The target is the DipZ thioredoxin-like C-terminal domain-containing protein from Actinomycetota.

Target sequence: MPLNGFALDGVWRVADESATARGGSALEAHFQARRVFLVLSSKGNRRRAVRVLLDGRPVSAAEAGADVRDGRLEVAAQRLYRLVSLPEVEDRTLRLELPPDVTGYAFTFG

Starting minibinder sequence: GDYEVTIKRDKEDPNFAAVIVEDEKTGKTAKLTMRFYIKEGEPPYFVFRDENGNEVLRVSSTESIATILLRLVEVAKKLMQ

Predicted starting complex, target first:
Amino acid sequence: MPLNGFALDGVWRVADESATARGGSALEAHFQARRVFLVLSSKGNRRRAVRVLLDGRPVSAAEAGADVRDGRLEVAAQRLYRLVSLPEVEDRTLRLELPPDVTGYAFTFG
Amino acid sequence: GDYEVTIKRDKEDPNFAAVIVEDEKTGKTAKLTMRFYIKEGEPPYFVFRDENGNEVLRVSSTESIATILLRLVEVAKKLMQ
């Protein structure tokens, strides 16, 4: 039975019930699923770019979820972002490289 | 208060990291290590150890980001005392 989880890297501010990127920040998700989603927000709802890599390479157009273009996710409003969409279930590693002031909440796998 | 958590993953073993937690109001810090485990038949998990190598926290990586970091901060606060 596949198990989904994630790892953290870099500098984070931890306050209340959130973790906000501060520098060199990354999230890695090991997943066995077709789709990967993450709730994200950006300070002041300003657009900030998150790099999206799959197995160490920028996610391709064929692998990208609807919110990802050219291996990048533009985060502004707090909502569920669609990161990965595959034609079938695969065992892959997702890495998100977050600029400062982007807050991560929870992954969902589908 | 506010805490800063720095996780520096090892370049040769990406499942291992040095961790520093800083209380931003006092400047006090705690140093830990973090090891990420992926084993067949088990949920992935993190183990955090103090400077003496003692396990001080074990948490499933299926928890939310905030939950993992908040639990880490709670443990680190005890180490700061």
């Amino acid at each position: 039975m596949p198990l989904n989880g994630f790892a953290l890297d870099g500098v984070w501010r931890v306050a209340d019930e959130s973790a906000t990127a501060r520098g060199g920040s990354a999230l890695e998700a090991h997943f066995q699923a077709r789709r990967v989603f993450l709730v994200l927000s950006s300070k002041g709802n300003r657009r900030r770019a998150v790099r999206v890599l799959l197995d160490g390479r920028p996610v391709s157009a064929a692998e990208a979820g609807a919110d990802v273009r050219d291996g990048r996710l533009e985060v502004a409003a707090q909502r569920l972002y669609r990161l990965v969409s595959l034609p079938e279930v695969e065992d892959r590693t997702l890495r998100l490289e977050l600029p400062p002031d982007v807050t991560g909440y929870a992954f969902t796998f589908g | 208060g506010d805490y800063e958590v720095t996780i520096k993953r090892d370049k040769e073993d990406p499942n291992f990291a040095a961790v520093i937690v800083e209380d931003e109001k006092t400047g006090k810090t705690a140093k830990l290590t973090m090891r990420f485990y992926i084993k067949e038949g088990e949920p992935p998990y993190f183990v955090f150890r103090d400077e003496n190598g003692n396990e001080v926290l074990r948490v499933s990586s299926t928890e939310s980001i905030a939950t993992i970091l908040l639990r880490l901060v709670e443990v680190a606060k005890k180490l700061m005392q």

All structures and effects described here are computed, and none has been measured in the laboratory.

## Step 1: position 64

Leucine in place of the binder's Ser64 is predicted to be deleterious. This loop serine only grazes the target's Phe6, Tyr105 and Ala106. Leucine settles against Ala106, but the neighbouring binder residue Ile65 loses contact with target Gly104, so the added bulk may disturb nearby packing. The parent sequence is kept.

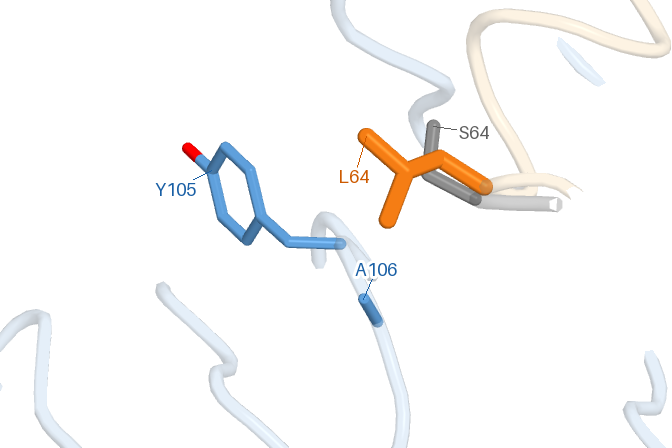
Leucine in place of Ser64 near target Tyr105 and Ala106, with the old side chain gray, the new one orange and target residues blue. These views use one predicted model apiece and draw its polar contacts as dashes; the discussion ignores those that don't recur across predictions.

## Step 2: positions 36 and 70

With leucine in place of Phe36 and methionine in place of Leu70, predicted binding is stronger. Strand position 36 gives up marginal contacts with target Phe6 and His30. In the helix, Leu70 rests on target Val14, Asp16 and Glu17, whereas methionine keeps only Glu17. These sparser contacts do not explain the gain. Both mutations enter the parent sequence.

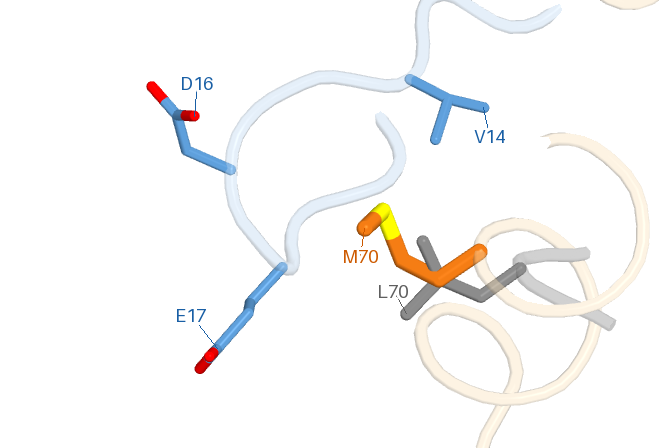
Methionine in place of Leu70, with target Val14, Asp16 and Glu17.

## Step 3: positions 44 and 56

Glycine in place of Pro44, together with isoleucine in place of Val56, is predicted to improve binding. Neither position touches the target consistently, before or after. The effect may be indirect, through loop flexibility or strand packing within the binder. Both mutations are carried forward.

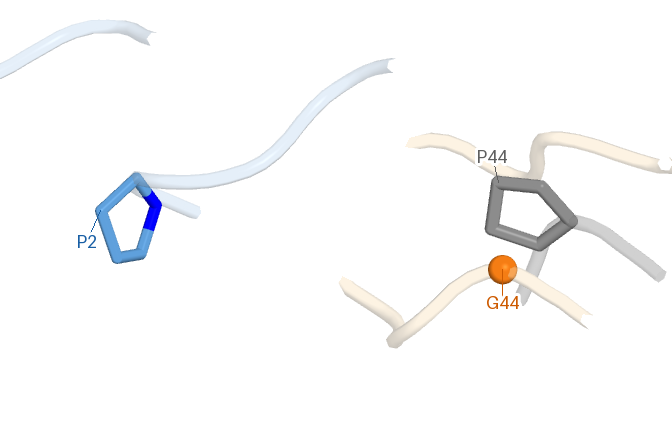
Glycine in place of Pro44, with target Pro2.

## Step 4: positions 4 and 24

A variant with lysine in place of Glu4 and glycine in place of Glu24 scores below the parent sequence and is dropped. Both glutamates form salt bridges with target Arg22. Lysine still lies against target Val11, but both bridges vanish and a positive charge now sits near the arginine, which probably contributes to the decline.

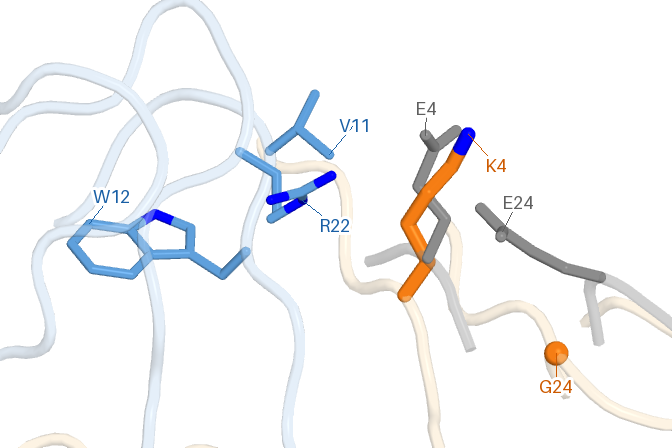
Lysine in place of Glu4 and glycine in place of Glu24, with target Val11, Trp12 and Arg22.

## Step 5: positions 2 and 69

Leucine in place of Asp2 and tyrosine in place of Leu69 make a much poorer predicted binder. Position 2 trades a salt bridge with target Arg13 for simple packing, although binder Glu24 picks up a bridge there. Tyrosine keeps Leu69's contacts with target Leu8, Trp12 and Ala19, adding Val14 and a hydrogen bond to Trp12. However, binder Ile65 loses Leu8, suggesting that the ring crowds this hydrophobic patch. Neither mutation is retained.

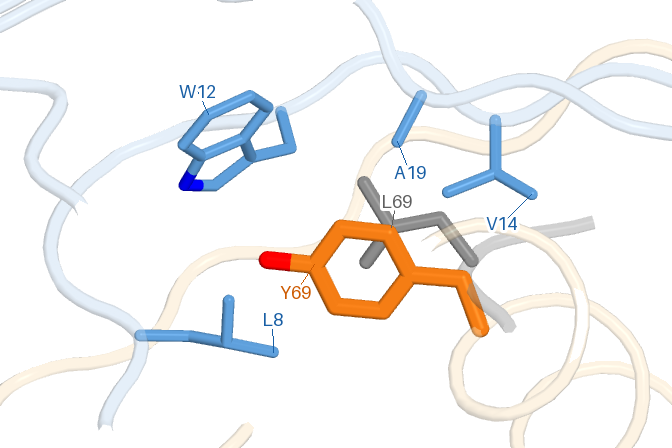
Tyrosine in place of Leu69, with target Leu8, Trp12, Val14 and Ala19.

## Step 6: positions 9 and 70

Asparagine in place of Arg9, with tyrosine in place of Met70, is predicted to be strongly deleterious. Although close to the target's like-charged Arg95, Arg9 forms a salt bridge with Glu28 and contacts Ala7 and Asp9; the shorter asparagine hardly reaches the surface. Met70, which in the current parent lies on target Val14, Glu17 and Ser18, gives way to a ring resting only on Asp16. Either loss could matter, and the parent sequence stands.

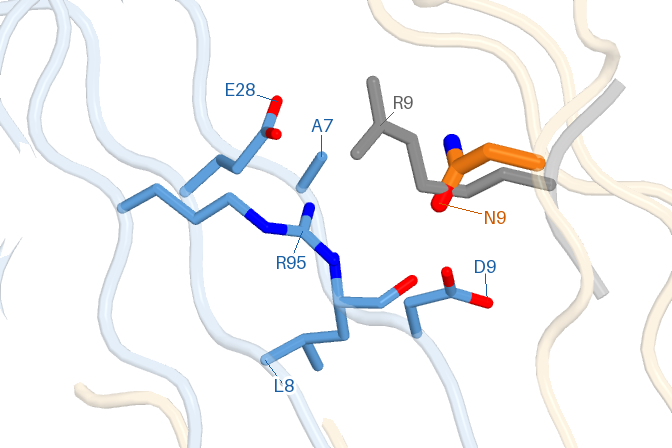
Asparagine in place of Arg9, with target Ala7, Leu8, Asp9, Glu28 and Arg95.

## Step 7: positions 7 and 65

With tryptophan in place of Ile7 and threonine in place of Ile65, predicted binding is weaker. Tryptophan preserves the contact with target Leu8 and the backbone hydrogen bond to Gly10, but loses Asp9. Ile65 packs against target Phe6, Leu8, Trp12, Leu27 and Gly104 and bonds to the Tyr105 backbone. Threonine retains only Phe6, and is probably too small and polar for this site. The pair is discarded.

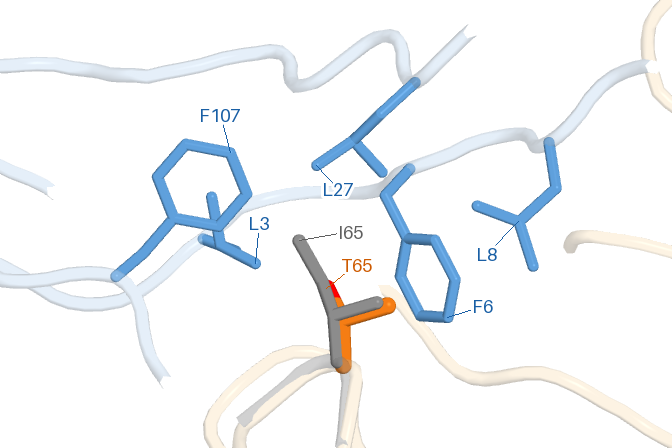
Threonine in place of Ile65, with the old binder laid onto the new pose and target Leu3, Phe6, Leu8, Leu27 and Phe107 drawn.

## Step 8: position 24

Glutamine in place of Glu24 is predicted to impair binding. The salt bridge from this loop to target Arg22 disappears, and no lasting contact replaces it. Because the two side chains are similar in size, the charge is probably what counts. Glu24 stays.

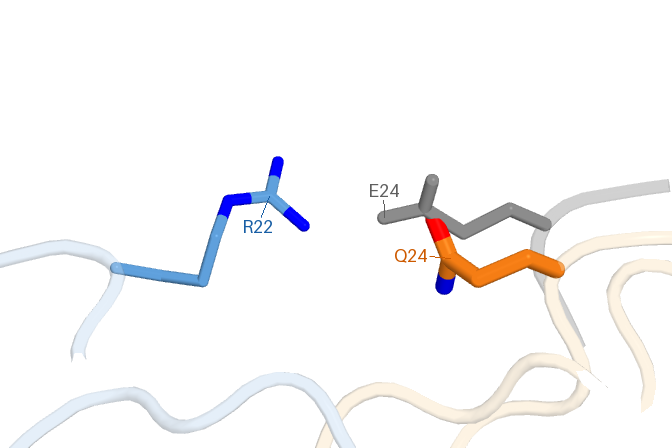
Glutamine in place of Glu24, with target Arg22.

## Step 9: positions 36 and 69

Proline in place of Leu36 and alanine in place of Leu69 together score below the parent sequence, which is kept. Position 36 shifts from target Gly5 and Phe6, which it touches in the current parent, to Pro2. Alanine contacts only target Val14, leaving Leu8, Trp12 and Ala19. It may underfill the patch, while proline may distort the binder's strand.

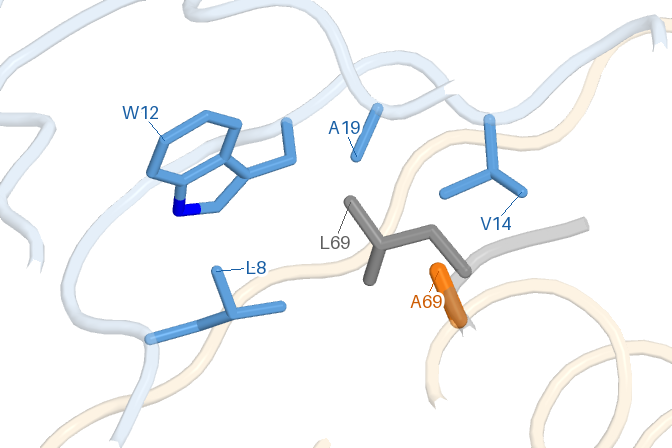
Alanine in place of Leu69, with target Leu8, Trp12, Val14 and Ala19.

## Step 10: positions 7 and 73

With aspartate in place of Ile7 and asparagine in place of Val73, predicted binding is far weaker. In the parent, Ile7 covers target Leu8 and Asp9, and Val73 meets Val14. The variant cannot be placed reliably on the target, so its contacts are unknown. Polar groups plausibly suit these sites poorly, especially an acid beside Asp9. Both mutations are rejected.

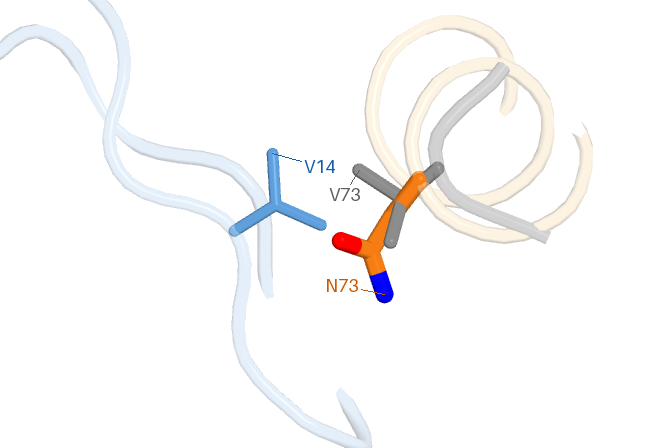
Asparagine in place of Val73 near target Val14, with the variant laid onto the earlier design's pose.

## Step 11: position 4

Glutamine in place of Glu4 gives a poorer predicted binder and is not adopted. Contact with target Val11 persists, but the salt bridge to Arg22 becomes a hydrogen bond. As at position 24, a neutral amide appears to be an inadequate substitute for the acid.

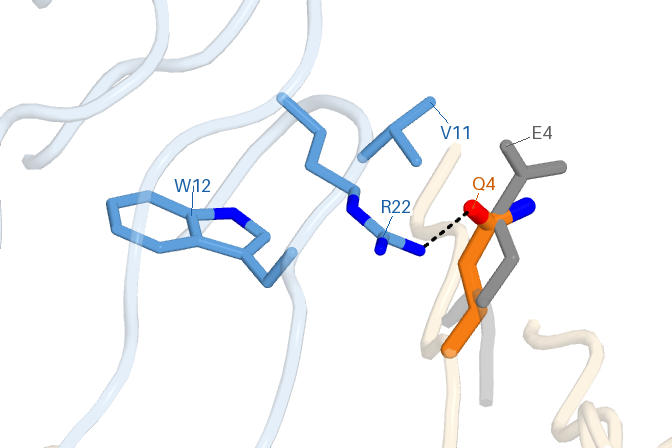
Glutamine in place of Glu4, with target Val11, Trp12 and Arg22.

## Step 12: positions 8 and 34

Arginine in place of Lys8, with isoleucine in place of Met34, is predicted to impair binding severely. Either residue at position 8 merely brushes target Asp9, and position 34 loses only a faint contact with Leu8. Elsewhere, binder Glu4 loses its bridge to Arg22, and Ile65 loses both Gly104 and its backbone bond to Tyr105. The local contacts do not explain this wider disruption. The parent sequence is unchanged.

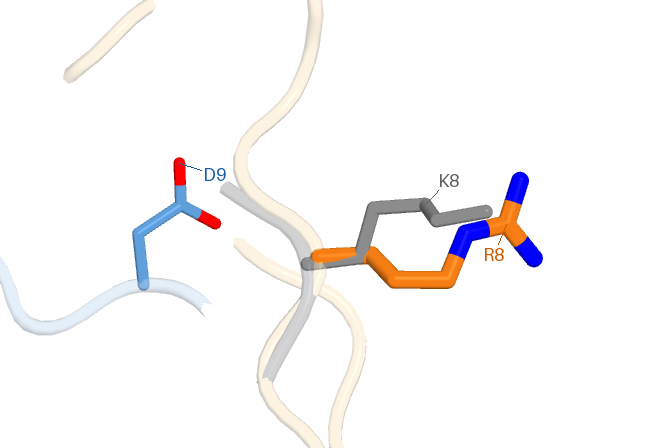
Arginine in place of Lys8, with target Asp9.

## Step 13: position 7

Alanine in place of Ile7 scores far below the parent sequence. The backbone bond to target Gly10 survives, but packing on Leu8 and Asp9 is lost, and binder Arg9 gains a salt bridge to Asp9 without rescuing the result. Strand pairing therefore seems to need support from a substantial hydrophobic side chain here. Ile7 is retained.

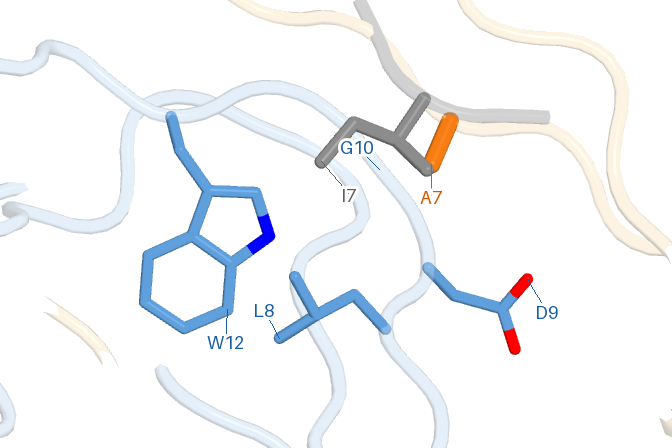
Alanine in place of Ile7, with target Leu8, Asp9, Gly10 and Trp12.

## Step 14: positions 38 and 43

Leucine in place of Ile38 and valine in place of Pro43 are jointly predicted to be deleterious. The original loop residues rest on target Asn4 and Met1, respectively. Leucine only skims Gly5 and valine makes no persistent contact, suggesting a looser hold on the target's N-terminal segment. Neither is kept.

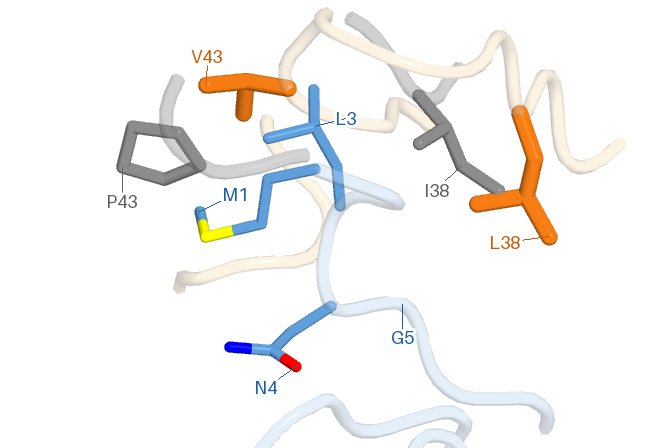
Leucine in place of Ile38 and valine in place of Pro43, with target Met1, Leu3, Asn4 and Gly5.

## Step 15: positions 24 and 38

Predicted binding is weaker with aspartate in place of Glu24 and lysine in place of Ile38. Aspartate keeps the charge but loses the bridge to target Arg22, perhaps for lack of reach. Lysine exchanges isoleucine's packing on target Asn4 for glancing contacts with Asn4 and His30. The parent sequence is retained.

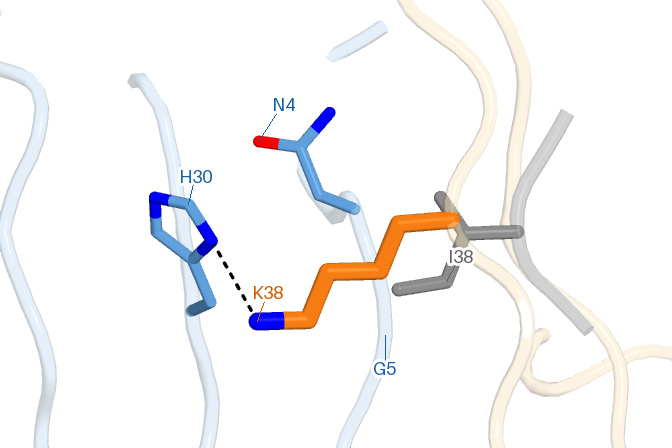
Lysine in place of Ile38, with target Asn4, Gly5 and His30.

## Step 16: position 36

Isoleucine in place of Leu36 is predicted to be beneficial and is adopted. The side chain moves from target Gly5 and Phe6 to Ala7. Its β-branched shape may suit the binder's strand and this small nonpolar surface better.

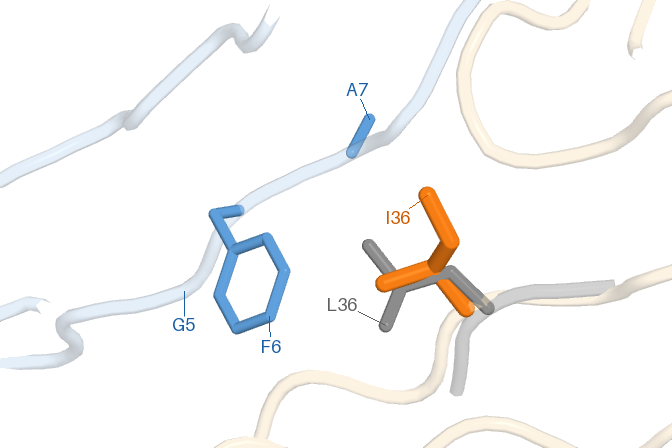
Isoleucine in place of Leu36, with target Gly5, Phe6 and Ala7.

## The resulting design

The best design carries isoleucine in place of Phe36, glycine in place of Pro44, isoleucine in place of Val56 and methionine in place of Leu70. It is a far better predicted binder than the starting sequence, with a confidently modelled interface.

Final sequence: GDYEVTIKRDKEDPNFAAVIVEDEKTGKTAKLTMRIYIKEGEPGYFVFRDENGNEILRVSSTESIATILMRLVEVAKKLMQ

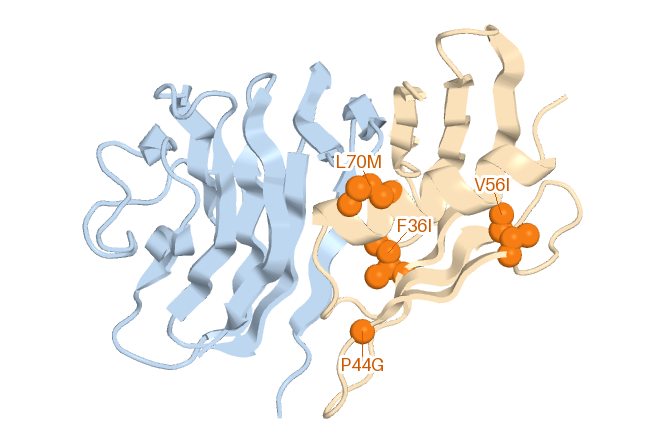
The final complex, with the target pale blue, the binder pale orange and side chains that differ from the start as orange spheres.

The predictions favor a binder strand whose residues 3, 5 and 7 pair with the backbone of target Val14, Trp12 and Gly10, with isoleucine at position 7 covering Leu8. Beside it, the helix presents nonpolar side chains: Ile65 to target Phe6, Leu8 and Leu27, Leu69 to Leu8, Trp12 and Ala19, and Met70 and Val73 to Val14. Isoleucine is preferred to leucine at position 36. Glutamates at positions 4 and 24 are favored for target Arg22, while the bridges from Asp2 to Arg13 and from Arg9 to Glu28 appear useful but are not tested alone.

The clearest changes to avoid, in these predictions, are neutralizing either glutamate, shrinking Ile7 to alanine and putting leucine at position 64. Paired mutations also argue, less decisively, against polar residues at positions 7, 65 and 73, tyrosine at 69 or 70, alanine at 69, and replacing Ile38.